# Designing a minibinder for an Acinetobacter putative L-lactate dehydrogenase operon regulatory protein

Target sequence: MQEARTILEEGSAWYAAQRATKEDLALIRKYYDQISYFQSLGDDEQASLADAKFHLAIAEASHNLVLIQMMRGVFDLLQFNVLLGRRKVYSETHRFDQLHDQHFRVMDAIERHDPDAARDAVCGHIEFVVQQVRMIDEEEARRQRASRLNRI

Starting binder sequence: SFNFSPEEIAEFLLDLFREVLNNGGDLDPEDVEFAKDQFLRVGRALLPEDEFREFKRKLEEIAN

The predicted pose of the binder on its target:
Amino acid sequence: MQEARTILEEGSAWYAAQRATKEDLALIRKYYDQISYFQSLGDDEQASLADAKFHLAIAEASHNLVLIQMMRGVFDLLQFNVLLGRRKVYSETHRFDQLHDQHFRVMDAIERHDPDAARDAVCGHIEFVVQQVRMIDEEEARRQRASRLNRI
Amino acid sequence: SFNFSPEEIAEFLLDLFREVLNNGGDLDPEDVEFAKDQFLRVGRALLPEDEFREFKRKLEEIAN
């Protein structure tokens, strides 16, 4: 699942850094700011939705019809799992600062028209999210096992 | 949670590939080859080996 996102989002960021218009950059920055806004309200669901829109805005900014349509289609298929994974990470306050810095690095590389930096920043960001979701899921599994044993 | 069978994922990707080829306007041969490569990479990431082999065969048939 996350490997498919990595493939498509790295390519999207690489092309977006080369092809984004001023209007595309404004939209990417808008959703970047909305993540922070909803996080400041404690609204993890809306922050997660803004995060998804941020990544989709980068795909649109690639102006690569193949990547745009694939990102839209794959996100429709996987949208529920993507949103749940992001909500889990956003519920942890210290992880938000790291995600925010990573989103900034992606956006900044695109605004600077640096395709390799944009691709590398997206790769690192997705790897971080995958690792955090895995760690959270492992913690939940341990708690559930311990709870069952205590019932005996 | 939403779970899709390998067959359902493969069929979704093949339908999406057909849409990309039809709705992408005038894709030149390089764009078609790029689309094929991206779908093969995504299919490899999402599908078990046996389903991926059948998916690849069908994808190449569509790309023709």

All structures and binding effects described here are predicted by computation, and none has been measured.

## The contacts around the target's Val66 and Met70

Trial 1 changes the starting binder, the initial baseline, at two sites: glutamate 19 to leucine and phenylalanine 39 to leucine. Glu19, in the first helix, grazes the target's Gln69, while Phe39, in the second, packs against its Met70. With these replacements, the binder is predicted to bind far less avidly. No reliable pose emerges. A smaller side chain may cover Met70 poorly, but the loss of the glutamate could also be responsible.

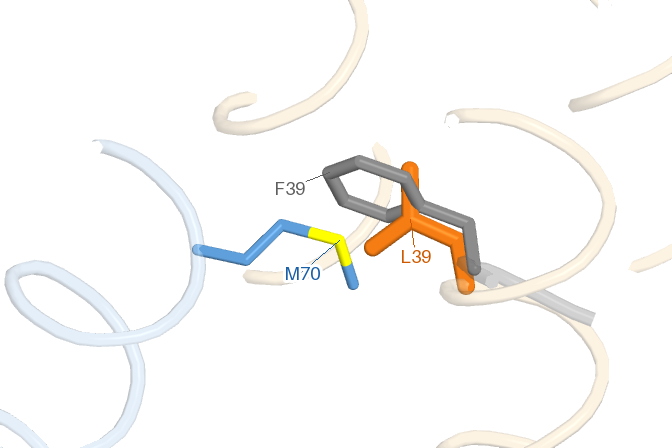
Phenylalanine 39 to leucine near the target's Met70, with the variant laid onto the earlier design's pose, the old side chain gray, the new one orange and target residues blue. Each close-up shows one of several predicted models, with close polar atoms joined by dashes; some don't hold up in repeat predictions, and the text doesn't count them.

Trial 2 combines glutamate 19 to tyrosine with phenylalanine 34 to tryptophan. Glu19 lies at the edge of the interface, whereas Phe34, in the second helix, rests on the target's Tyr15, Val66 and Leu67. Should the binder carry both, its predicted affinity falls sharply. Its position on the target becomes uncertain. Both new side chains are bulkier, and either might crowd its neighbors.

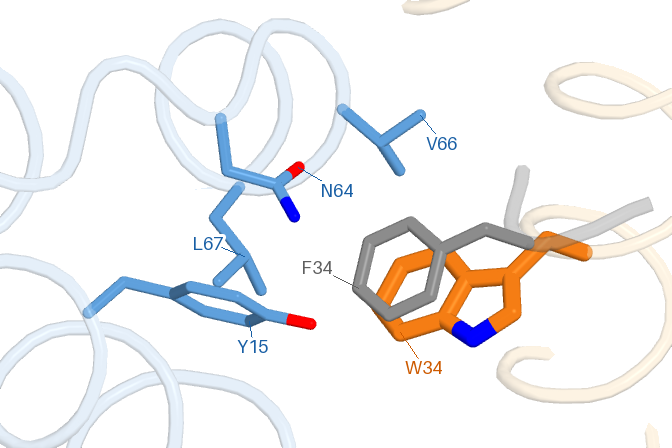
Phenylalanine 34 to tryptophan, with the target's Tyr15, Asn64, Val66 and Leu67.

Trial 3 changes phenylalanine 34 to tyrosine and phenylalanine 39 to tyrosine, altering the rings that cover the target's Val66, Leu67 and Met70. Modelled binding deteriorates relative to the baseline, and again there is no dependable pose. Each ring gains only a hydroxyl, but burying that group without a hydrogen-bond partner is costly, which may be the difficulty at either site.

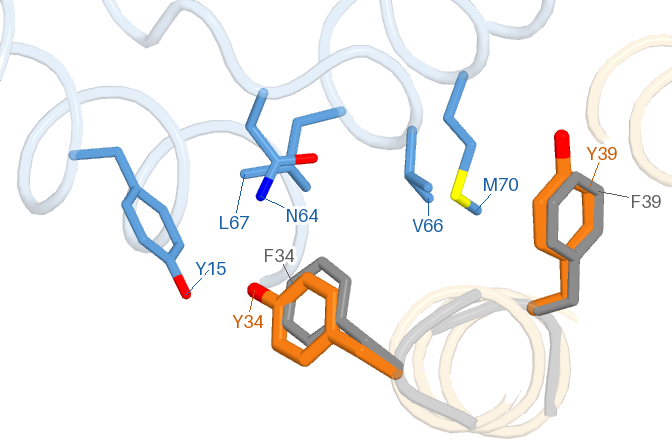
Phenylalanines 34 and 39 to tyrosine, laid onto the earlier design's pose, with the target's Tyr15, Asn64, Val66, Leu67 and Met70.

Trial 4 makes three replacements: leucine 16 to serine, asparagine 23 to histidine and alanine 35 to isoleucine. In the first helix, Leu16 packs on the target's Gly73 and Asn23 brushes its Gln69; in the second, Ala35 meets its Val66. The prediction is a large regression from the baseline, with no trustworthy pose. Glycine leaves a hollow on a helix surface that serine may be too small to fill, although isoleucine could equally overfill the space beside Val66.

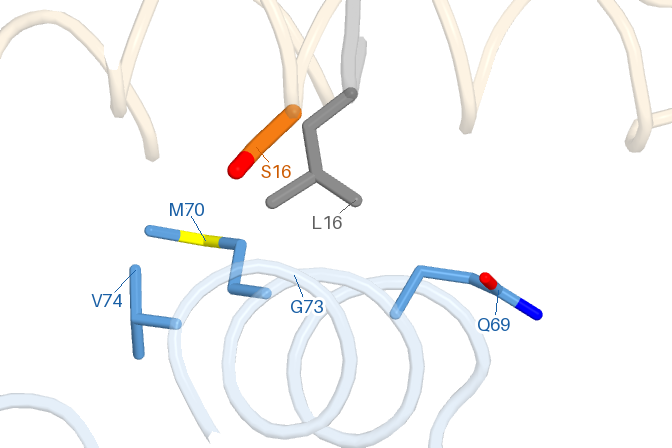
Leucine 16 to serine, with the target's Gln69, Met70, Gly73 and Val74.

## The binder's first helix and amino-terminal loop

Trial 5 pairs phenylalanine 12 to tyrosine with aspartate 28 to serine. Phe12, in the first helix, lies against the target's Gly73 and Leu77, and Asp28 sits in a loop with no lasting target contact. These replacements, when placed in the baseline, shift predicted binding strongly in the binder's favor, and both are carried forward.

Tyr12 keeps the ring's packing and adds a hydrogen bond to the backbone of Gly73, while Ser28 stays clear of the target. Because glycine has no side chain, its backbone is accessible to a nearby hydroxyl. That bond is a plausible source of the gain, though neither replacement is tested alone.

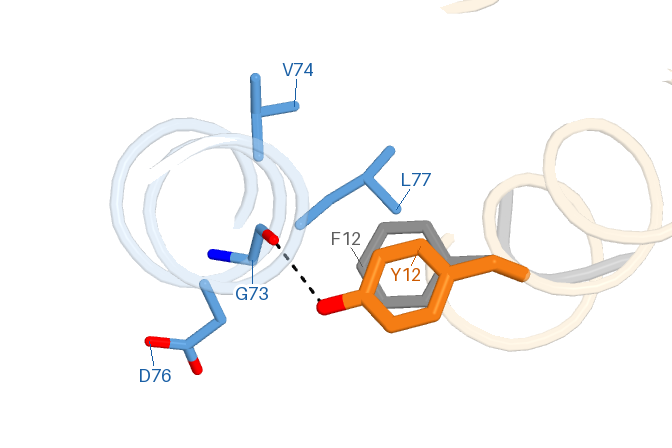
Phenylalanine 12 to tyrosine, with the target's Gly73, Val74, Asp76 and Leu77.

Trial 6 changes valine 20 to isoleucine, at a first-helix position that touches the target's Val66 and Gln69. After this replacement, the binder is expected to hold on about as tightly as the baseline, which stays unchanged. Ile20 packs on Gln69 but no longer on Val66, so the extra carbon appears to buy no useful packing.

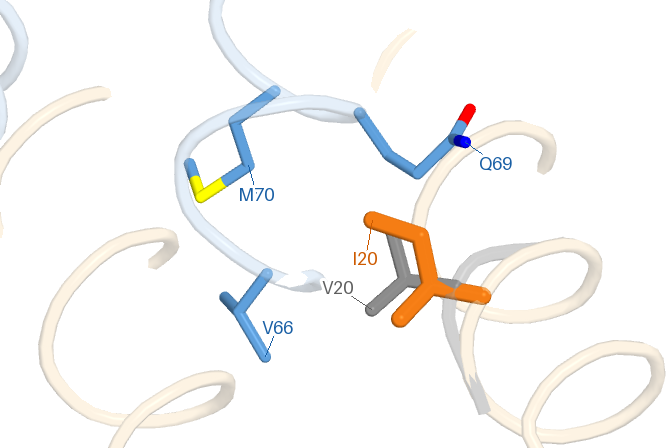
Valine 20 to isoleucine, with the target's Val66, Gln69 and Met70.

Trial 7 introduces phenylalanine 2 to leucine and serine 5 to threonine in the amino-terminal loop. Phe2 rests on the target's Phe80, and Ser5 has no stable contact. With this pair, the binder is predicted to bind much as before, and the baseline stands. Neither new residue settles against the target, suggesting that the contact between the two aromatic rings contributes little.

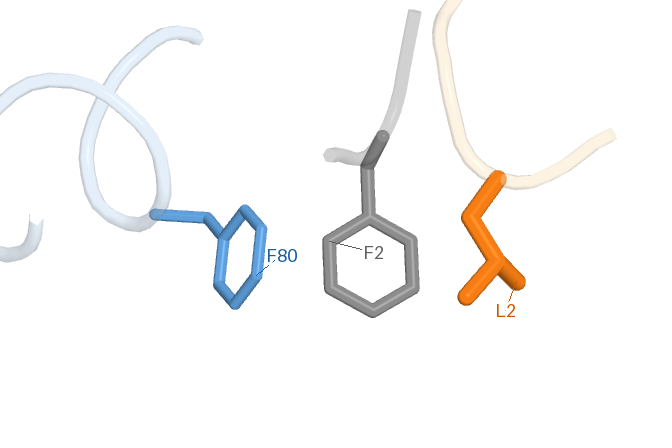
Phenylalanine 2 to leucine, with the target's Phe80.

## The binder's second and third helices

Trial 8 changes glutamine 38 to methionine. Gln38, in the second helix, packs against the target's Leu67 and Met70. Should the binder carry this replacement, its computed affinity rises, and Met38 joins the baseline. The methionine packs on the target's Ile7 and Met70, bridging two of its helices. A flexible, nonpolar chain of similar length probably suits this hydrophobic surface better than an amide that must give up water to lie there.

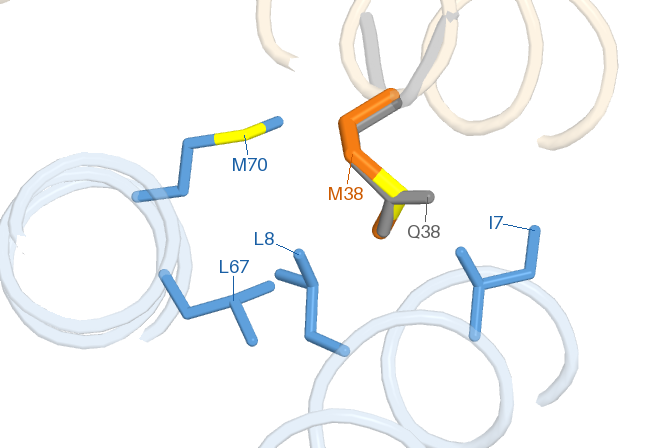
Glutamine 38 to methionine, with the target's Ile7, Leu8, Leu67 and Met70.

Trial 9 changes lysine 58 to arginine in the third helix, where the lysine makes no persistent target contact. Modelled binding holds steady, so the baseline keeps Lys58. Arg58 also stays away from the target, and exchanging one positive side chain for another here presumably leaves the interface undisturbed.

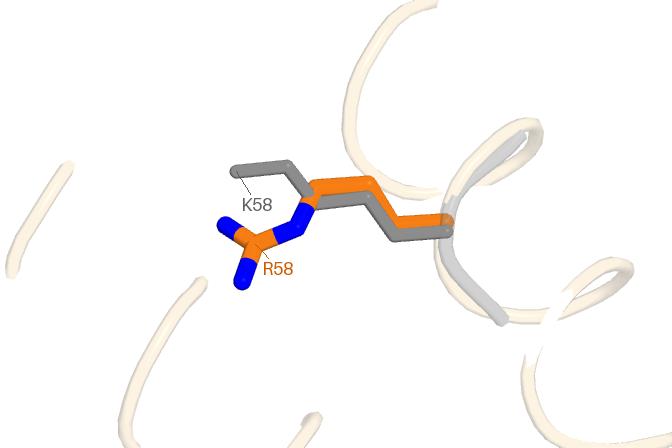
Lysine 58 to arginine, with no target residue close enough to be drawn.

Trial 10 combines asparagine 23 to glutamine with phenylalanine 34 to isoleucine. Asn23 lightly touches the target's Leu65 and Gln69, and Phe34 now packs on its Val66 and Leu67. The computed result is a steep regression from the baseline, without a well-defined pose. Tryptophan, tyrosine and isoleucine at position 34 have all accompanied losses, hinting that phenylalanine's shape matters. Each comes with another replacement, however, and Asn23 also changes in trial 4.

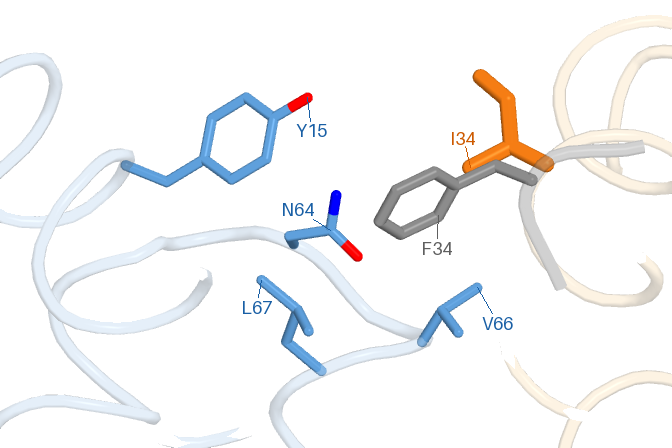
Phenylalanine 34 to isoleucine, with the target's Tyr15, Asn64, Val66 and Leu67.

## The rim of the interface and the adjoining core

Trial 11 brings together phenylalanine 2 to leucine, phenylalanine 4 to methionine and glycine 24 to asparagine. In the current baseline, Phe2 only skims the target's Phe80 and Phe4 packs on its Leu77. Gly24, late in the first helix, makes faint contact with its Leu65 and Gln69. These replacements shift predicted binding favorably, and all three enter the baseline.

Leu2 and Met4 both pack on Leu77, while Asn24 rests on Leu65 and hydrogen-bonds to Gln69. Flexible nonpolar chains may fit well around Leu77, and an amide can pair with glutamine as glycine cannot. The credit cannot be divided, although Leu2 brings no gain in the setting of trial 7.

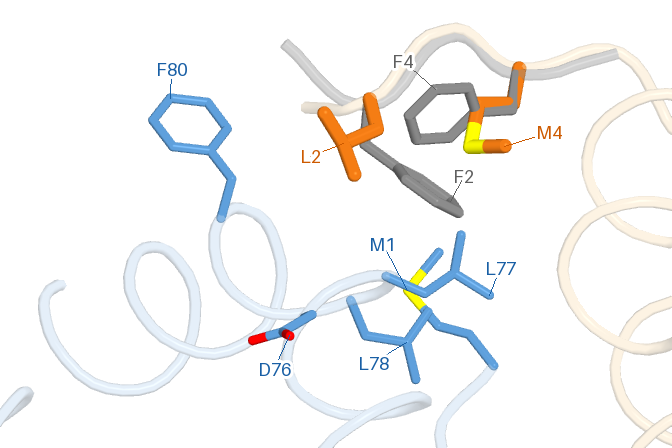
Phenylalanine 2 to leucine and phenylalanine 4 to methionine, with the target's Met1, Asp76, Leu77, Leu78 and Phe80.

Trial 12 changes phenylalanine 39 to histidine, altering only the ring that lies on the target's Met70. After this replacement, the binder is predicted to hold on more loosely than the baseline, so Phe39 stays. His39 still packs on Met70, but the binder's Val20 loses its contact with the target's Gln69. A smaller, more polar ring is probably a poorer partner for methionine. The earlier leucine and tyrosine variants are also consistent with a preference for a large, wholly nonpolar ring.

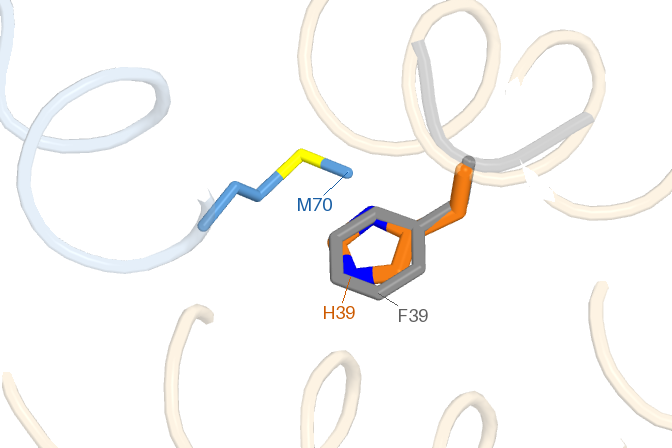
Phenylalanine 39 to histidine, with the target's Met70.

Trial 13 changes leucine 46 to glutamine in the second helix, where the leucine packs on the target's Met1 and Ala4. With this replacement, the model suggests less avid binding, and Leu46 is retained.

Gln46 keeps those contacts and hydrogen-bonds to the backbone of Met1, which the binder's Ile9 now also touches. Elsewhere, however, the binder's Leu2, Val20 and Met38 lose their packing on the target's Leu77, Gln69 and Leu8, respectively. The new bond apparently fails to repay the loss of a nonpolar side chain and the looser fit elsewhere.

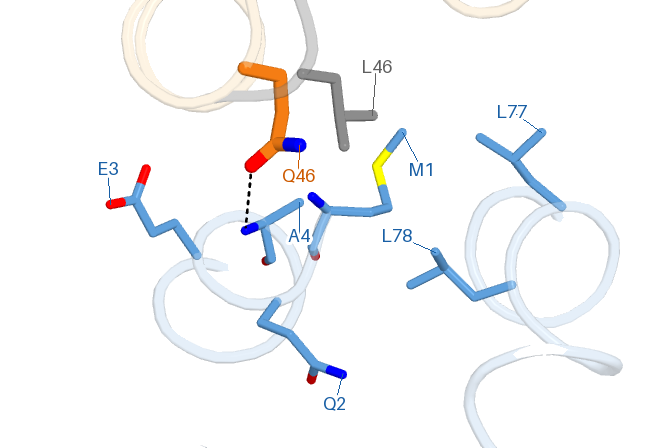
Leucine 46 to glutamine, with the target's Met1, Gln2, Glu3, Ala4, Leu77 and Leu78.

Trial 14 changes aspartate 31 to glutamine, at a second-helix position that just reaches the target's Val66. Should the binder carry it, predicted affinity holds steady, and the baseline remains as it is. Gln31 makes the same glancing contact, so the negative charge seems unimportant here.

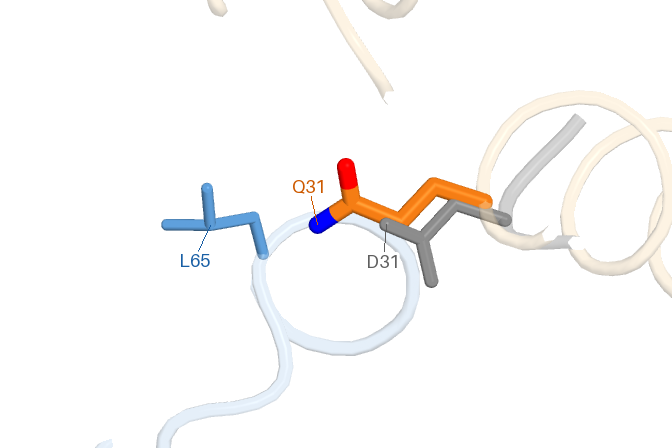
Aspartate 31 to glutamine, with the target's Leu65.

Trial 15 combines leucine 16 to serine, glutamate 19 to alanine and phenylalanine 39 to methionine. The original residues pack on the target's Gly73, graze its Gln69 and cover its Met70, respectively. Computed binding deteriorates severely against the baseline, and no credible pose remains. Shrinking Leu16 and removing the Phe39 ring could hollow out the center of the interface. Yet every variant lacking Glu19 also fares badly, so its slight contact is no proof that it is dispensable.

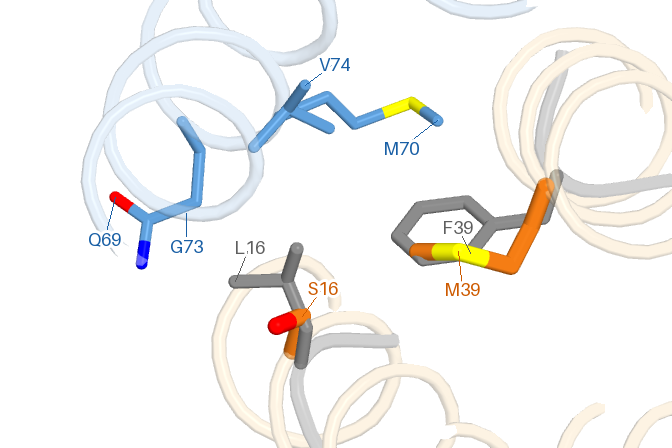
Leucine 16 to serine and phenylalanine 39 to methionine, with the target's Gln69, Met70, Gly73 and Val74.

Trial 16 pairs serine 1 to isoleucine with asparagine 24 to leucine. Ser1 brushes the target's Phe80 and Asn81, while Asn24 packs on its Leu65 and hydrogen-bonds to its Gln69. The prediction is a regression from the baseline, and neither replacement is kept.

Ile1 only skims the target's Leu77 and Phe80, and the binder's Leu2 moves from Leu77 to Phe80. Leu24 packs on Leu65 and Val66 but cannot form the side-chain hydrogen bond. Either the missing bond or the rearranged terminus could explain the decline.

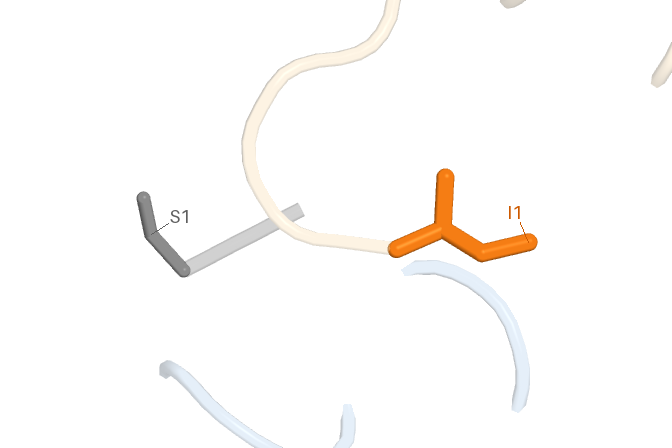
Serine 1 to isoleucine, with the old binder laid onto the new pose and no target residue close enough to be drawn.

## What the target wants from a binder

The best design is the baseline established in trial 11, carrying Leu2, Met4, Tyr12, Asn24, Ser28 and Met38. It is predicted to bind far better than the starting binder, with a confidently modelled interface.

Final binder sequence: SLNMSPEEIAEYLLDLFREVLNNNGDLSPEDVEFAKDMFLRVGRALLPEDEFREFKRKLEEIAN

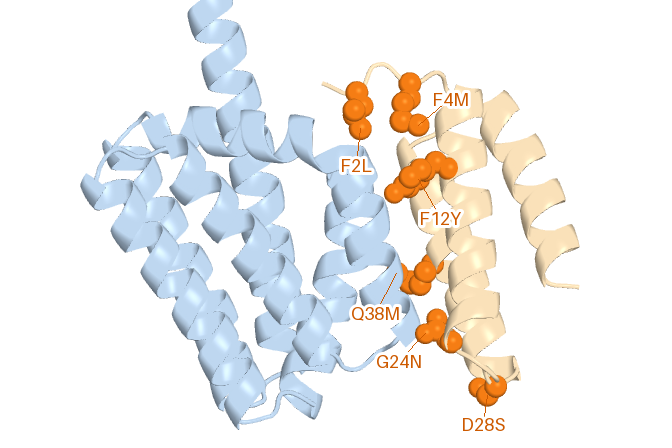
The final complex, with the target pale blue, the binder pale orange and side chains that differ from the start as orange spheres.

The predictions favor a largely nonpolar face on the binder's second helix. Phe34 covers the target's Val66 and Leu67, Phe39 covers Met70, and Met38 reaches across Ile7, Leu8, Leu67 and Met70. Leu46 packs on the target's Met1 and Ala4. Single replacements support nonpolar side chains at positions 38, 39 and 46, while the case for Phe34 rests on combined changes. The binder's Ala35, Val42 and Ala45 complete this face, and its Arg41 forms a salt bridge with the target's Glu10, though their individual contributions are untested.

On the first helix and terminal loop, the favored design has Leu16 over the target's Gly73, Val20 beside Val66 and Gln69, and Leu2 and Met4 around Leu77. Its polar contacts accompany packing: Tyr12 bonds to the backbone of Gly73, and Asn24 to Gln69. Both arrive with other replacements, so their benefit is inferred.

The predictions argue against histidine at binder position 39 and glutamine at 46, even though the latter adds a hydrogen bond. They also counsel caution in shrinking Leu16, exchanging Phe34, or replacing Glu19, Asn23 or Asn24. Modest changes at positions 20, 31 and 58 appear tolerated but offer no predicted gain.